Scientist: The target is dynein light chain roadblock from Plasmodium falciparum: MWVIGILVVNSEGLIIKSTFDQQQSDLHASLLTQLSKKARDVIRELDPQNDINFLRLRSKKHEIMIAPDKDYTLIVVQDPYADKEKS

The starting antibody Fv, numbered sequentially along its heavy (HC) and light (LC) chains, is: VH: QVQLQQSAAELARPGASVKMSCKASGYDDLFLAIHWIKQRPGQGLEWIGYIIVSFGISEYNQKFRDKTTLTADKSSSTAYMQLSSLTSEDSAVYYCARLDYKLNYWDYWGQGTLVTVSA VL: QAVVTQESALTTSPGETVTLTCRSSTGAVTERTYANWVQEKPDHLFTGLIGGTFNRAPGVPARFSGSLIGDKAALTITGAQTEDEAIYFCALGYDNLAVFGGGTKLTVL

Here is the predicted structure of the unmutated complex.
Amino acid sequence: MWVIGILVVNSEGLIIKSTFDQQQSDLHASLLTQLSKKARDVIRELDPQNDINFLRLRSKKHEIMIAPDKDYTLIVVQDPYADKEKS
Amino acid sequence: QVQLQQSAAELARPGASVKMSCKASGYDDLFLAIHWIKQRPGQGLEWIGYIIVSFGISEYNQKFRDKTTLTADKSSSTAYMQLSSLTSEDSAVYYCARLDYKLNYWDYWGQGTLVTVSA
Amino acid sequence: QAVVTQESALTTSPGETVTLTCRSSTGAVTERTYANWVQEKPDHLFTGLIGGTFNRAPGVPARFSGSLIGDKAALTITGAQTEDEAIYFCALGYDNLAVFGGGTKLTVL
Repeated sequence: MWVIGILVVNSEGLIIKSTFDQQQSDLHASLLTQLSKKARDVIRELDPQNDINFLRLRSKKHEIMIAPDKDYTLIVVQDPYADKEKS
Repeated sequence: QVQLQQSAAELARPGASVKMSCKASGYDDLFLAIHWIKQRPGQGLEWIGYIIVSFGISEYNQKFRDKTTLTADKSSSTAYMQLSSLTSEDSAVYYCARLDYKLNYWDYWGQGTLVTVSA
Repeated sequence: QAVVTQESALTTSPGETVTLTCRSSTGAVTERTYANWVQEKPDHLFTGLIGGTFNRAPGVPARFSGSLIGDKAALTITGAQTEDEAIYFCALGYDNLAVFGGGTKLTVL
């Protein structure tokens, strides 16, 4: 729930809003919009009357929520392990 | 200036449902995360969950998962919370608050909606 | 679910330094716990003071600071003022949830 960063990208790939520095913004926007597009294609191939609602990726360090909308894609990076002490 | 205006107090009977609203105004951002917080009389705060209004994406405290439903209307910048199967334990003031994603604190708070459940 | 514990009440005097603490039942509070401090004044007036354990919200007086002390989150008021009399809640992040402590009533005499 606590946000590490957010990124908003329009339908043309232009970064509208970012809390990351320029290098990280470009990297996140490029990679995550490509992943989102592929995920949408997968869902539509499996069922043409369906569409992706959002994509949630949990890695060792982060959770990334990717929510495409008609005009924008929201990307939120969170720390899902904030309540867990791991040593 | 951001403002969160909550709907009027509710008086309900046990077993009923109520739906309250939180309308955000005075902001210009696609990211609007509205958190809901319960305060019973003489008691502390309980975090219920949040909703990202523009995308309708929500997360719940599991304690409230079967009690609450969070929804939103993007066009009016309004978040809603429905309480179901009301009991006396649901009598409380319910606040909405916006999360500032840069510093992760609740920067604007609604005035609260009082819910009273009585036989 | 985690239990978050705060002192129930503290008394201080104007000009004194007072520290409120916030403990987790599940382990040490760390930078990743993202402690949050909220002030409640009469008539349910809520103000966010500290986010991300350390970061003072804009417009909050510099006398308020957030820190980690040992295994707890802490809110320190350096040079308390009479208007600081309030209830202070901390919130800690757990399993994608926030959990509030019971609140500390601070009296400034």

Colleague: All structures and binding changes here are computed predictions, not measurements.

Scientist: What does HC Y101P/LC N96L do to affinity?

Colleague: Predicted affinity holds steady. In CDR-H3, proline keeps tyrosine's contact with target V3 and I6 but loses T19 and the hydrogen bond to K17. In CDR-L3, leucine still bonds to target M1 through the backbone and adds packing against Q78. The start remains the parent sequence.

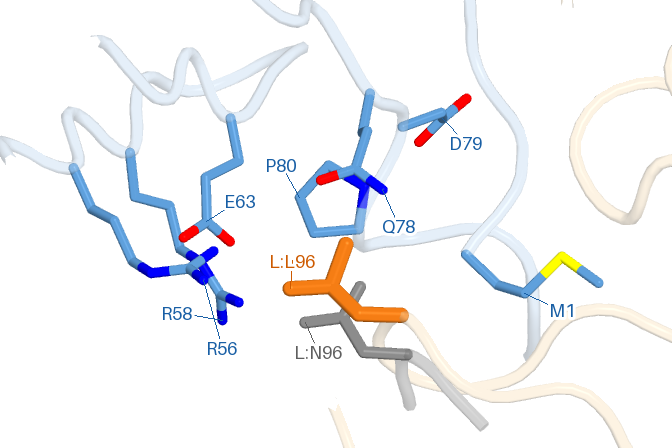
LC N96L near target M1, Q78 and P80, with the old side chain gray, the new one orange and the target blue. Throughout, dashed lines are the polar contacts of just the one model drawn; a bond that most other predictions lack is treated as absent in the text.

Scientist: Suppose HC Y101F/LC T33Y were introduced. What would happen?

Colleague: Probably little change in predicted binding. Phenylalanine keeps tyrosine's packing without the hydrogen bond to target K17, so that bond looks dispensable. LC Y33 in CDR-L1 reaches target Y81, to no net benefit.

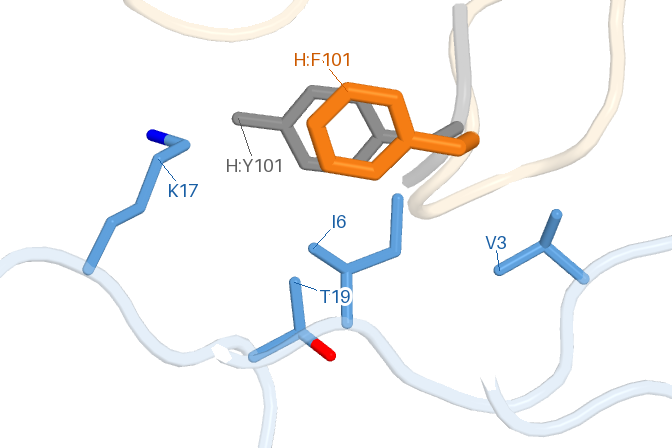
HC Y101F beside target V3, I6, K17 and T19.

Scientist: Does HC G56S/LC L97I retain less affinity than the parent sequence?

Colleague: No, it is predicted to retain about the same. HC 56 in CDR-H2 makes no lasting contact as either residue, and LC 97 only grazes target M1 either way.

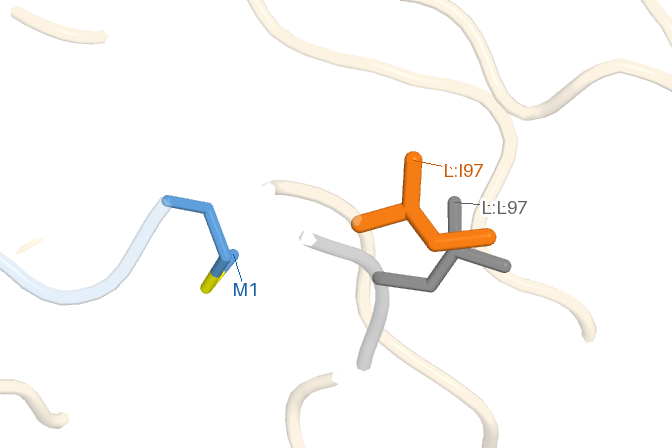
LC L97I beside target M1.

Scientist: I only have budget for designs that improve binding. Does HC F31I/LC N36Y qualify?

Colleague: It doesn't; predicted binding falls sharply. In the parent sequence, HC F31 in CDR-H1 rests on target I6 and L74, and LC N36 on target W2. Tyrosine may crowd W2, but the design has no reliable modelled placement to show it.

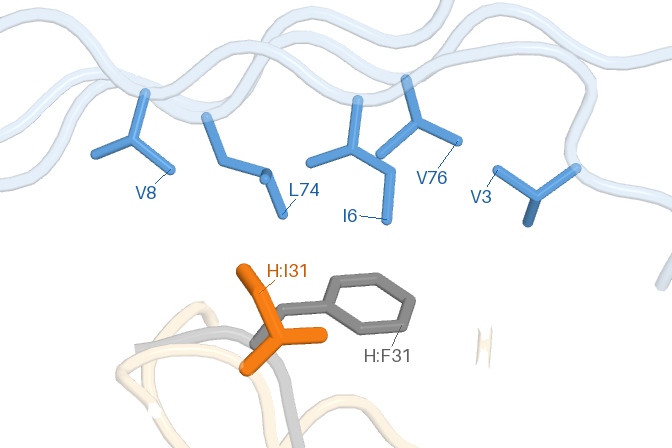
HC F31I near target V3, I6, V8, L74 and V76.

Scientist: How does HC I57L/LC N96G affect affinity?

Colleague: Not meaningfully, in the prediction. Leucine in CDR-H2 covers hydrophobic target F54 and M65 as isoleucine does. Glycine trades a hydrogen bond to target M1 for a backbone one with P80.

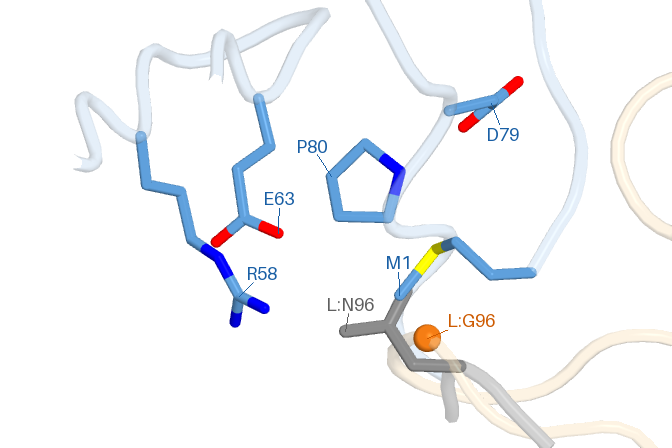
LC N96G near target M1, D79 and P80.

Scientist: Suppose we introduce HC F31L/Y101I?

Colleague: Binding is expected to weaken greatly. Both aromatic rings touching target I6 are replaced at once, which may undermine that patch, but the complex is too uncertain to assign blame.

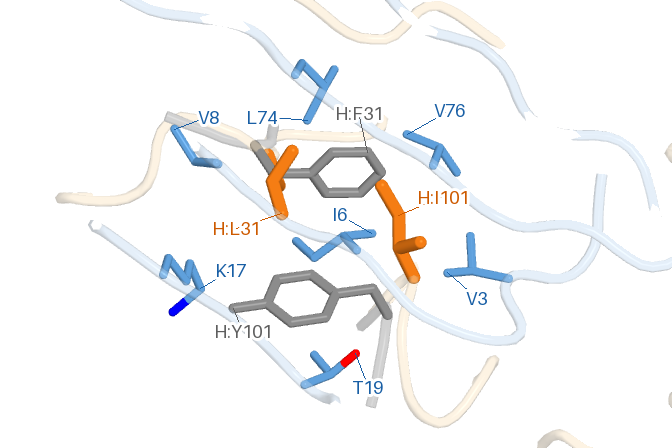
HC F31L/Y101I laid onto the parent sequence's pose, near target V3, I6, K17 and L74.

Scientist: Does HC Y101W/LC G93S retain less affinity?

Colleague: Yes, far less is predicted, with no dependable pose. Tryptophan may be too large for tyrosine's place by target V3, I6 and K17. Alternatively, CDR-L3 may need glycine at LC 93, which skims target W2, A82 and D83.

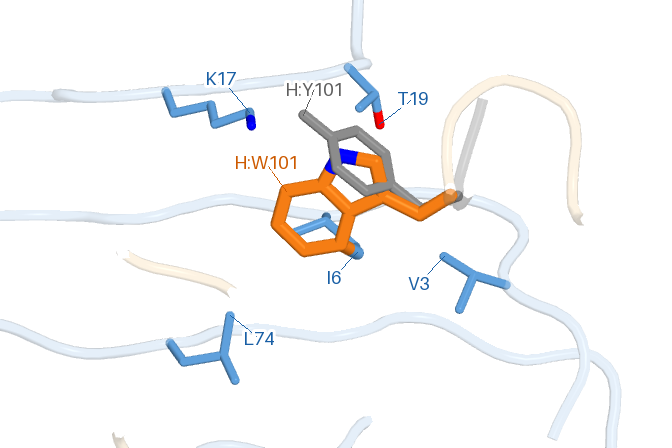
HC Y101W among target V3, I6, K17, T19 and L74.

Scientist: Does HC Y50G/LC N36W earn a place in my budget?

Colleague: No, predicted binding drops steeply. Glycine removes the CDR-H2 side chain that lies against target M1 and hydrogen-bonds to Q78, while tryptophan adds bulk beside target W2. Either could be responsible; the new arrangement is unresolved.

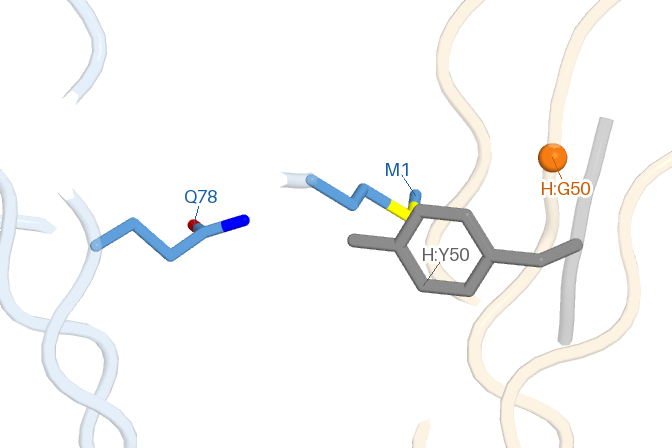
HC Y50G beside target M1 and Q78.

Scientist: What does LC G93N/D95N do to affinity?

Colleague: It lowers predicted affinity. Neutralizing LC D95 should ease repulsion from target D83, yet no trustworthy pose emerges. Losing LC G93 again coincides with a decline, hinting at limited room or a need for flexibility there.

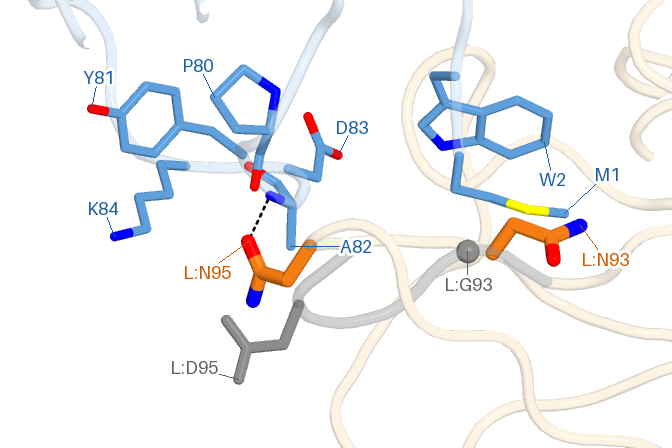
LC G93N/D95N near target W2, A82, D83 and K84.

Scientist: What would happen with HC I57P/Y101D?

Colleague: Predicted binding improves greatly, making this the parent sequence. Aspartate gives up tyrosine's broad packing for a salt bridge with target K17, a lysine that HC D29 also pairs with in the starting design. Proline keeps target F54 and M65 and adds A67. Charge pairing is a plausible cause, though the substitutions arrive together.

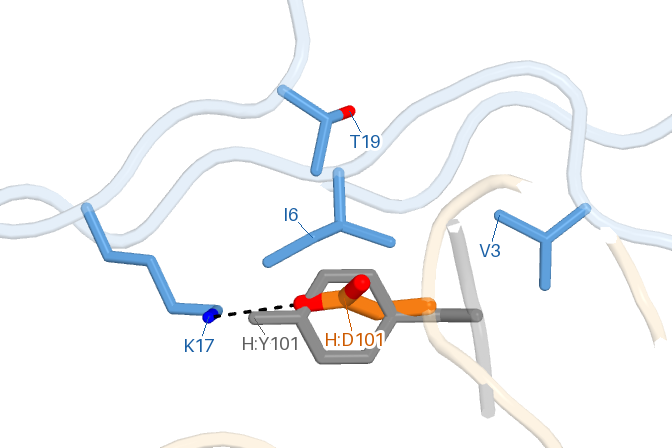
HC Y101D beside target V3, I6, K17 and T19.

Scientist: Does HC F31Y/Y50W retain less affinity than this new parent sequence?

Colleague: No, about the same is predicted. HC Y31 keeps target I6 and L74 and adds K17, while HC W50 loses the hydrogen bond to target Q78 and only brushes M1. The effects may cancel; neither substitution is kept.

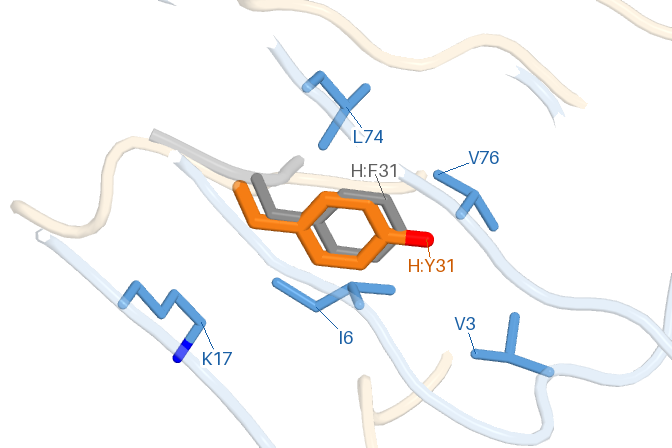
HC F31Y near target I6, K17 and L74.

Scientist: Is HC F31V/P57L worth my budget?

Colleague: Yes, predicted binding goes up, and it becomes the parent sequence. Valine keeps target I6, releases L74 and touches K17. Leucine takes up L74 in place of A67, still covering F54 and M65. Nearby, HC E59 gains packing on target M65 and a hydrogen bond to Q78. So HC 31 needn't be aromatic here, and the earlier declines with isoleucine and leucine may reflect their accompanying substitutions.

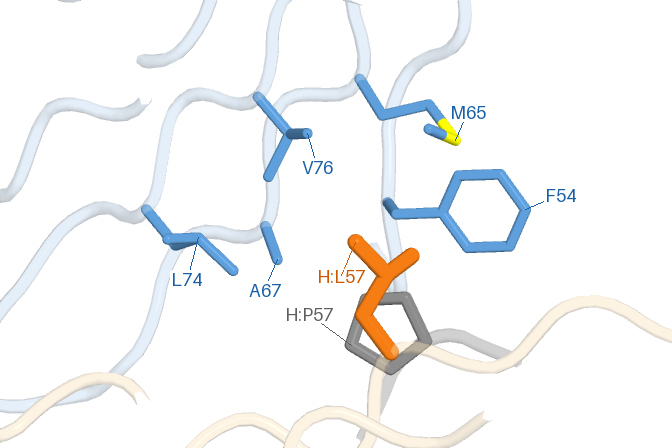
HC P57L near target F54, M65, A67 and L74.

Scientist: What does HC L99F/LC T33S do?

Colleague: It raises predicted affinity, and both are carried forward. In CDR-H3, leucine touches only target W2, whereas phenylalanine spans M1 and W2. HC H35 and W106 also engage M1, though HC W106 and LC N36 let go of W2. Serine loses threonine's contact with target Y81, so fuller burial of the target's hydrophobic N-terminus seems the likelier cause.

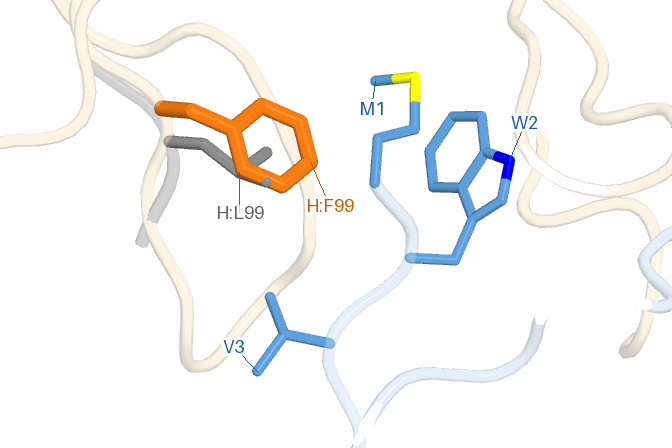
HC L99F beside target M1, W2 and V3.

Scientist: Suppose HC S58T/LC N55K were added?

Colleague: Little change is expected. Threonine in CDR-H2 merely grazes target F54, R56 and M65, and LC 55 in CDR-L2 has no stable contact before or after. The parent sequence stands.

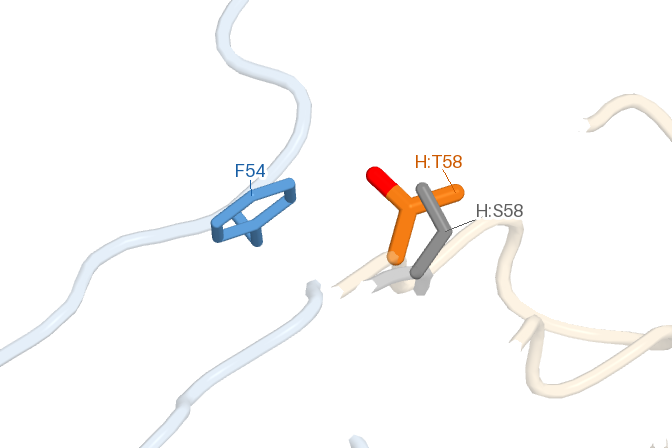
HC S58T near target F54.

Scientist: Does HC G56S/D101Y retain less affinity?

Colleague: Yes, less is predicted. Tyrosine keeps target V3 and I6 and adds T19, but forfeits the K17 salt bridge. HC S56 still makes no lasting contact and appeared in a neutral design earlier, so the lost charge is the likely cause.

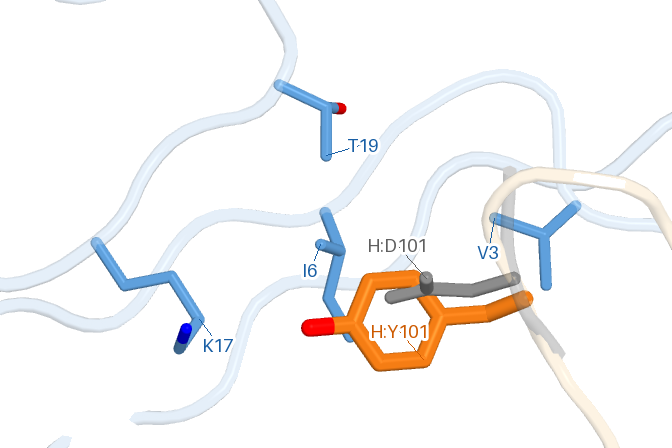
HC D101Y beside target V3, I6, K17 and T19.

Scientist: Which design is best overall?

Colleague: The one with HC F31V/I57L/L99F/Y101D and LC T33S, predicted to bind far better than the start: VH: QVQLQQSAAELARPGASVKMSCKASGYDDLVLAIHWIKQRPGQGLEWIGYIIVSFGLSEYNQKFRDKTTLTADKSSSTAYMQLSSLTSEDSAVYYCARFDDKLNYWDYWGQGTLVTVSA VL: QAVVTQESALTTSPGETVTLTCRSSTGAVTERSYANWVQEKPDHLFTGLIGGTFNRAPGVPARFSGSLIGDKAALTITGAQTEDEAIYFCALGYDNLAVFGGGTKLTVL

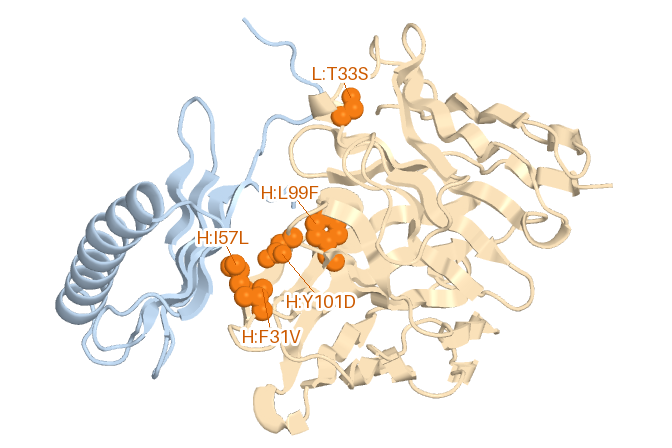
The final complex, with the target pale blue, the binder pale orange and side chains that differ from the start as orange spheres.

Scientist: What does this target want from a binder?

Colleague: The predictions favor acidic side chains at HC 29 and 101 facing target K17, and an enclosure for target M1 and W2 built from HC F99, Y50, W47, W106 and LC Y34. They favor hydrophobic cover for target I6, F54, M65 and L74 from HC V31, L57, I52 and F55. Basic HC K74 and LC R32 complement target D69 and D79.

They argue against giving up HC D101, and gain little from conservative substitutions at the fringe. Bulky aromatics at LC 36, replacing LC G93, glycine at HC 50, and isoleucine or tryptophan at HC 101 also look best avoided, though each appears only alongside another substitution.